Biochemist: The target is a glutaredoxin family protein from Actinomycetes: MPAALPRIVLVGKPGCHLCEAARATVARVAADTGEEWVEHSILDDQQLHERYWERIPVLLVDGVQVDYWHVDEQRMRAALARGRRL

The starting binder is a nanobody: QVQLQESGGGLVQAGDSLRLSCAASGRTSSINIMGWFRQAPGKEREFVAGIYVIIGITHYADFVKGRFTISRDNVKNTVYLQMNSLKPEDTAVYYCAALASYEEGGVLVLEVYWGQGTQVTVSS

Folding the sequences together gives this model.
């Protein structure tokens, strides 16, 4: 598998209760599926802040927004199950 | 649907710099991620660097160690790889890749596109 780029990106911020819940779901699903994930804070990037401040947490899989506010485990797993053509 | 063309490869000496370019054409608005991979003779293709198009976030393989920088020109739909402090072990064919999404019958489909590659050779 040549892809070492994380498929899962969570956009949020510290001290956000919804982000804490989303982070827990993302971490569990990533571990179950063997996928890597990264998190970015809107506090560290003005363009992310402008784009997402009303919607955090935002889950992206393969560069596509899957959920915001609440991460649904089933939708996340479905997004990860989509075929990647390599 | 998406075509990728790399350029900028060549023969250089250890310690030199090179800048690779990857121009995307076709349905470029469908591209979610662009990146660089490389493959040396007898080895598997490996990830070098990537950029998430909409959010602008970059990610690098550990072996890069700050020597390479990926960037993107949104107007030209072009991604660059600035390669500094080149070493002989960086010798490889460098491939541009894009991950794109489409809706097909109400279902989201993802496809990966590859360029033809550009040779980078670093002599000691």
């Amino acid at each position: 598998m040549p892809a070492a780029l994380p498929r899962i990106v969570l956009v949020g911020k510290p001290g956000c209760h919804l982000c804490e819940a989303a982070r827990a779901t993302v971490a569990r699903v990533a571990a179950d599926t063997g996928e890597e994930w990264v998190e970015h804070s809107i506090l560290d990037d003005q363009q992310l802040h402008e784009r997402y401040w009303e919607r955090i947490p935002v889950l992206l899989v393969d560069g596509v927004q899957v959920d915001y506010w609440h991460v649904d485990e089933q939708r996340m797993r479905a997004a990860l199950a989509r075929g990647r053509r390599l | 649907q998406v075509q990728l063309q790399e350029s900028g490869g060549g023969l250089v000496q250890a310690g030199d710099s090179l800048r690779l370019s990857c121009a995307a054409s076709g349905r470029t608005s469908s591209i979610n991620i662009m990146g660089w991979f490389r493959q040396a003779p007898g080895k598997e293709r490996e990830f070098v660097a990537g950029i998430y198009v909409i959010i602008g976030i970059t990610h690098y393989a550990d072996f890069v160690k700050g020597r390479f920088t990926i960037s993107r020109d949104n107007v030209k739909n072009t991604v660059y790889l600035q390669m500094n402090s080149l070493k002989p072990e960086d010798t490889a064919v460098y491939y541009c890749a894009a991950l794109a999404s489409y809706e097909e019958g109400g279902v989201l489909v993802l496809e990966v596109y590859w360029g033809q590659g550009t040779q980078v050779t670093v002599s000691s």

Where do they meet?

Structural biologist: Numbering each chain sequentially, the site takes in the target's N-terminal P2 to P6, strand residues including V9, H40, L60 and V64, helical L48, R51 and Y52, the D62–G63 loop, and R82 to L86 at the C-terminus. All structures and binding changes here are computed, not measured in a lab.

Biochemist: The first round is G50K in the binder's CDR2, where glycine only grazes target L5. What happens?

Structural biologist: Predicted binding is far weaker, and the binder cannot be placed with confidence. There is probably no room for a long, charged side chain.

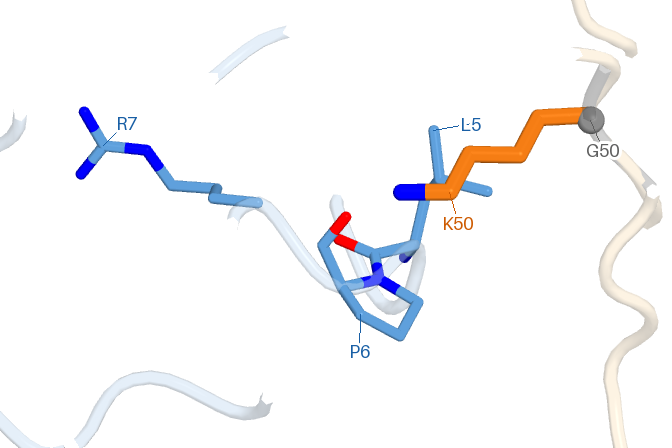
G50K, laid onto the earlier pose, with the old residue gray, the new one orange, and target L5, P6 and R7 blue. Here and below, any dashes link polar atoms that lie close in one sampled model; the discussion ignores those that don't recur across predictions.

Biochemist: And Y52I? This CDR2 tyrosine lies against target L5 and V9 and hydrogen-bonds to the P6 backbone.

Structural biologist: Predicted affinity is about the same, so tyrosine stays. Isoleucine touches target V9 and G63, and new contacts elsewhere, including a salt bridge from binder E104 to target R85, may offset the lost hydrogen bond.

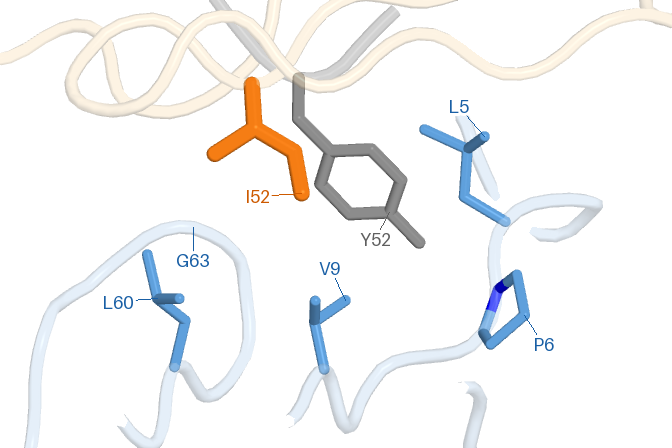
Y52I with target L5, P6, V9 and G63.

Biochemist: What about V112N in CDR3, where valine rests on target L86?

Structural biologist: It is predicted to strengthen binding and becomes the running best. Asparagine still touches target L86 and adds a hydrogen bond to the R85 backbone, while binder F47 reaches target A3. The amide probably helps secure the target's tail.

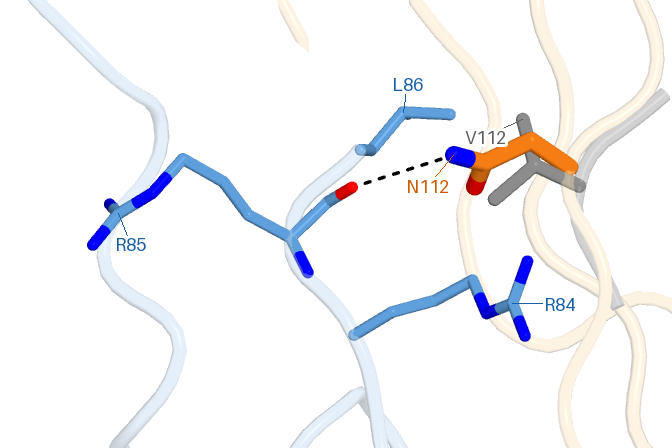
V112N with target R84, R85 and L86.

Biochemist: S29D changes a CDR1 serine with no lasting target contact. Does the charge matter?

Structural biologist: It scores level with the running best and is not kept. Aspartate finds no steady partner either, presumably lying too far away.

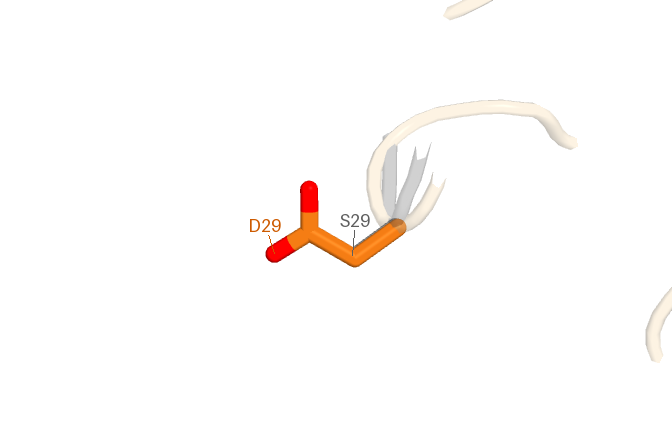
S29D, with no target residue close enough to draw.

Biochemist: What does G50H do, at the glycine that skims target L5?

Structural biologist: Predicted affinity is much lower, with no reliable pose. Lysine and histidine differ in shape and charge, so bulk is the likely shared problem.

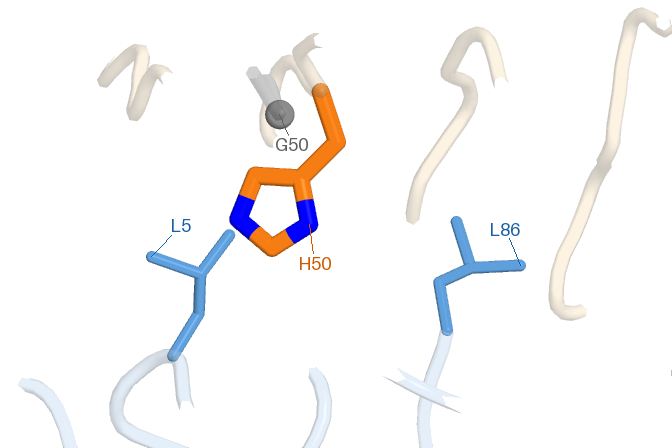
G50H with target L5 and L86.

Biochemist: And T58A, at a CDR2 threonine that makes no consistent target contact?

Structural biologist: It scores above the running best and is carried forward with V112N. Alanine has no steady contact either, and some interactions disappear, including binder N32's hydrogen bond to the target D62 backbone. The contacts do not explain this gain.

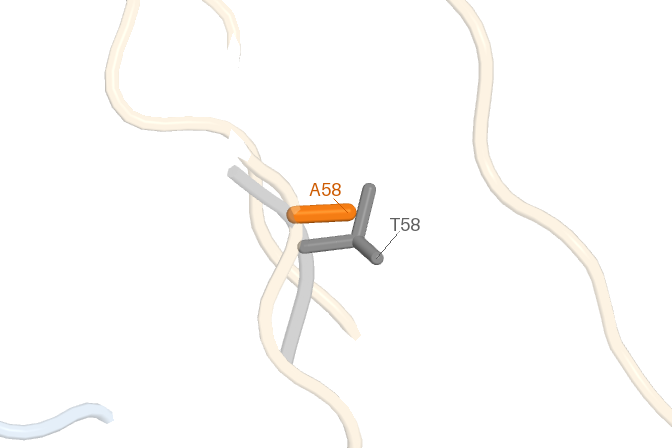
T58A, with no target residue near enough to show.

Biochemist: In CDR3, L110 now leans on target D62. How does L110F fare?

Structural biologist: Predicted binding is stronger, and the mutation joins the running best. Phenylalanine spans target D62, V64, R82 and G83, suggesting that its flat ring fills the space between loop and C-terminus better. Binder N32 regains its hydrogen bond, and framework E44 and E46 meet target P2.

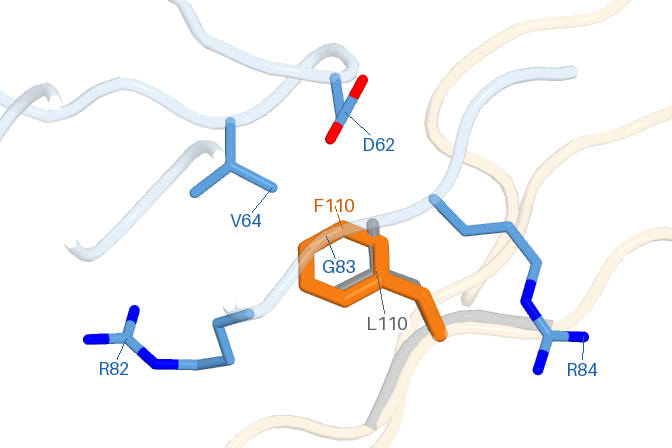
L110F with target D62, V64, R82 and G83.

Biochemist: Binder I54 hydrogen-bonds through its backbone to target R51. What comes of I54V?

Structural biologist: Predicted affinity hardly moves, so isoleucine remains. Valine keeps that bond and touches target L60. A main-chain interaction plausibly tolerates a slightly shorter side chain.

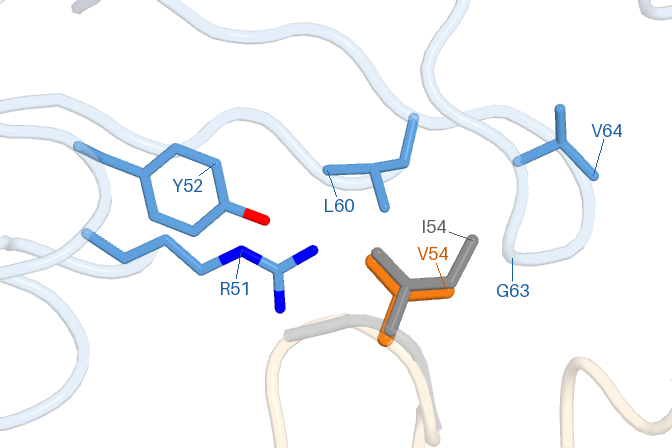
I54V with target R51, Y52 and L60.

Biochemist: And A97P, where the binder's alanine sits against target L86?

Structural biologist: Predicted binding is essentially unchanged, and the mutation is dropped. Proline also touches target L86. Binder F110 gains target R84 while the N32 hydrogen bond and contacts with target P2 go, changes that may balance out.

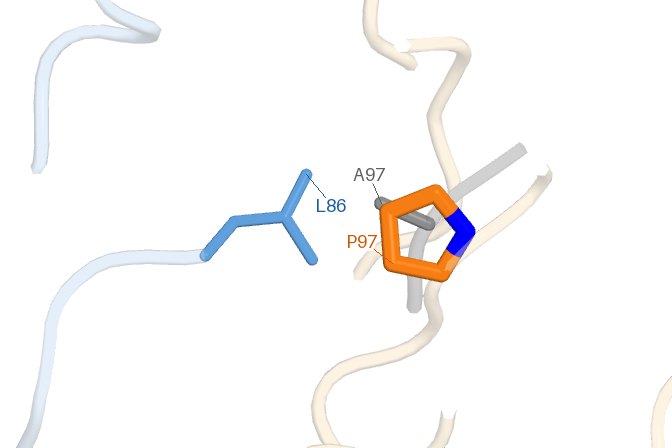
A97P with target L86.

Biochemist: I57 in CDR2 nestles against target H40, D45 and L48. What does I57P do?

Structural biologist: It is predicted to weaken binding greatly. Of those partners proline keeps only H40, and the main-chain hydrogen bond between binder F47 and target A3 is lost. Proline probably lacks the reach and may also distort the backbone.

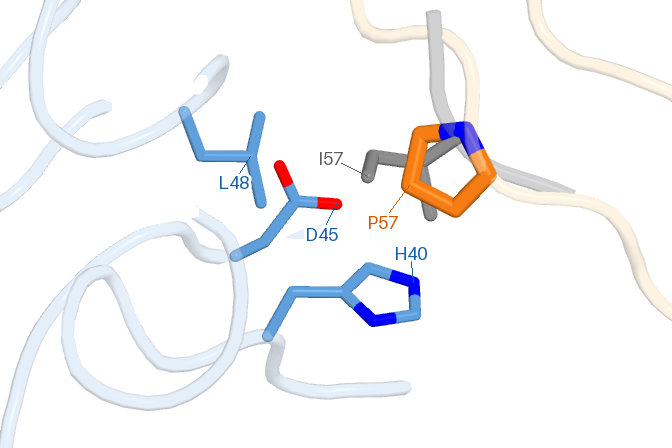
I57P with target H40, D45 and L48.

Biochemist: And I57S, replacing the same isoleucine with something small and polar?

Structural biologist: It scores far below the running best. Serine hydrogen-bonds to target H40 but loses D45 and L48, and the backbone bonds from binder F47 and I54 vanish. A new hydrogen bond apparently cannot replace the nonpolar packing.

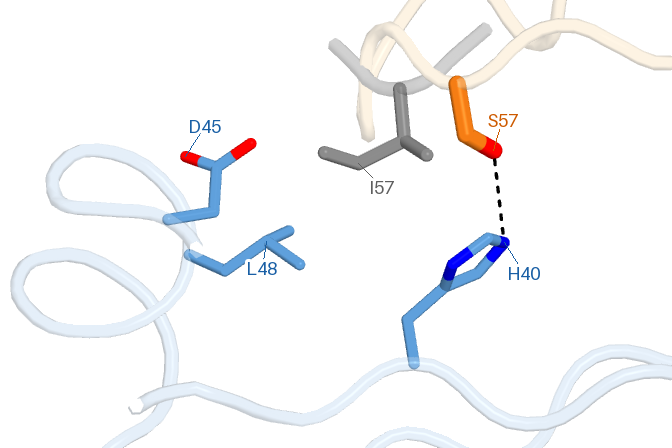
I57S with target H40, D45 and L48.

Biochemist: Y52W enlarges the binder tyrosine that contacts target L5, V9 and the P6 backbone. What follows?

Structural biologist: Predicted affinity is similar, so tyrosine is retained. Tryptophan covers target L5, P6 and V9 without the hydrogen bond. Taken with Y52I, this suggests that hydrophobic contact matters more here than the hydroxyl.

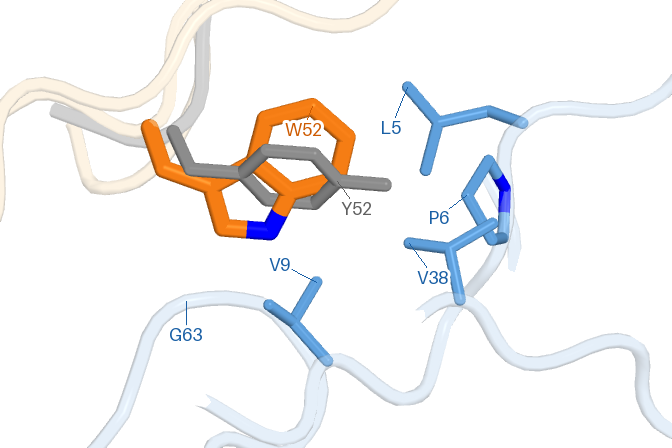
Y52W with target L5, P6 and V9.

Biochemist: What about F110I, replacing the ring that lies across target D62, V64, R82 and G83?

Structural biologist: Predicted binding is much weaker. Isoleucine holds only target G83, and binder F47 and I54 lose their backbone bonds. A shorter side chain that branches near the main chain probably cannot span this patch.

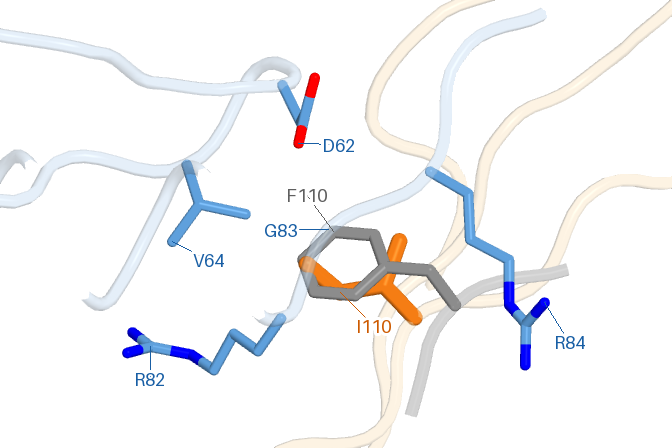
F110I with target D62, V64, R82 and G83.

Biochemist: How does I57W go, at the isoleucine beside target H40, D45 and L48?

Structural biologist: Predicted affinity is far lower. Tryptophan touches target P6, V38 and H40, apparently turning away from D45 and L48. Every replacement here loses those partners, so fit seems to matter more than size.

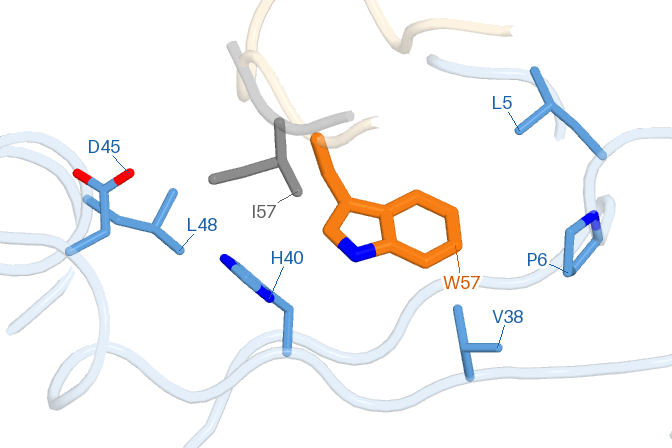
I57W with target P6, V38, H40, D45 and L48.

Biochemist: L108E puts a charge where a CDR3 leucine touches target V64. What is the effect?

Structural biologist: It scores on a par with the running best and is not adopted. Glutamate only brushes target V64 and R82, forming no salt bridge. The position is probably peripheral.

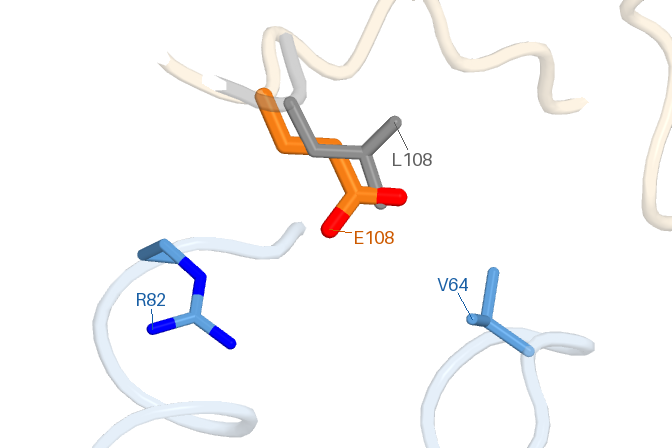
L108E with target V64 and R82.

Biochemist: And F110W, at the phenylalanine covering target D62, V64, R82 and G83?

Structural biologist: That is predicted to weaken binding, though less than F110I. Tryptophan trades target R82 for R84, to which it also makes a backbone hydrogen bond. Binder N32's bond and the contacts with target P2 are lost, so the larger ring may nudge the binder out of position.

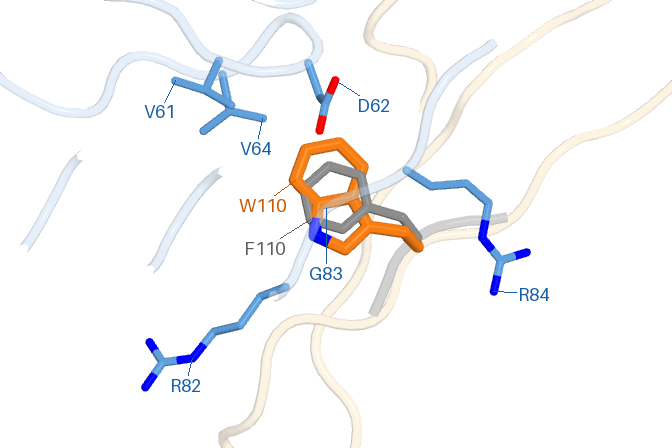
F110W with target D62, V64, R82, G83 and R84.

Biochemist: What happens with A98L, where a CDR3 alanine scarcely reaches target L86?

Structural biologist: Predicted binding stays about the same, and alanine is kept. Leucine also just grazes target L86, so its bulk seems to add little. Binder I55 loses target V11 and L48 at no evident cost.

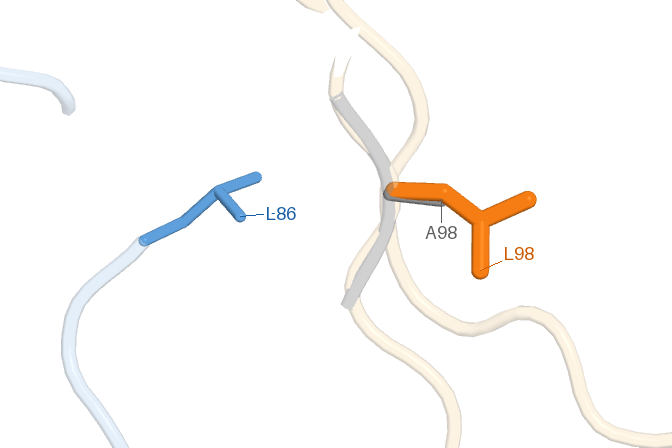
A98L with target L86.

Biochemist: Which design is best overall?

Structural biologist: The one carrying T58A, L110F and V112N, with a confidently modelled interface and far stronger predicted binding than the start: QVQLQESGGGLVQAGDSLRLSCAASGRTSSINIMGWFRQAPGKEREFVAGIYVIIGIAHYADFVKGRFTISRDNVKNTVYLQMNSLKPEDTAVYYCAALASYEEGGVLVFENYWGQGTQVTVSS

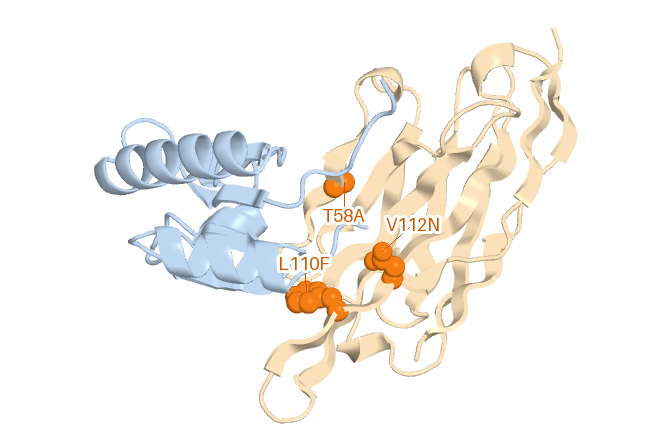
The final complex, with the target pale blue, the binder pale orange and the mutated side chains as orange spheres.

Biochemist: So what does this target want from a binder?

Structural biologist: The predictions favor isoleucine at binder position 57, fitted against target H40, D45 and L48, and phenylalanine at binder 110, bridging target D62 and V64 to R82 and G83. They favor asparagine at binder 112, whose amide can bond to the target's R85 backbone, along with glycine at binder 50 and, for unclear reasons, alanine at 58.

Binder position 52 accepts different sizeable hydrophobic side chains, and 29, 54, 97, 98 and 108 tolerate the mutations tried without predicted gain. The predictions argue against bulk at 50, against proline, serine or tryptophan at 57, and against a branched aliphatic or a larger ring at 110. At both 57 and 110, they favor keeping a well-fitted side chain over trading it for a new hydrogen bond.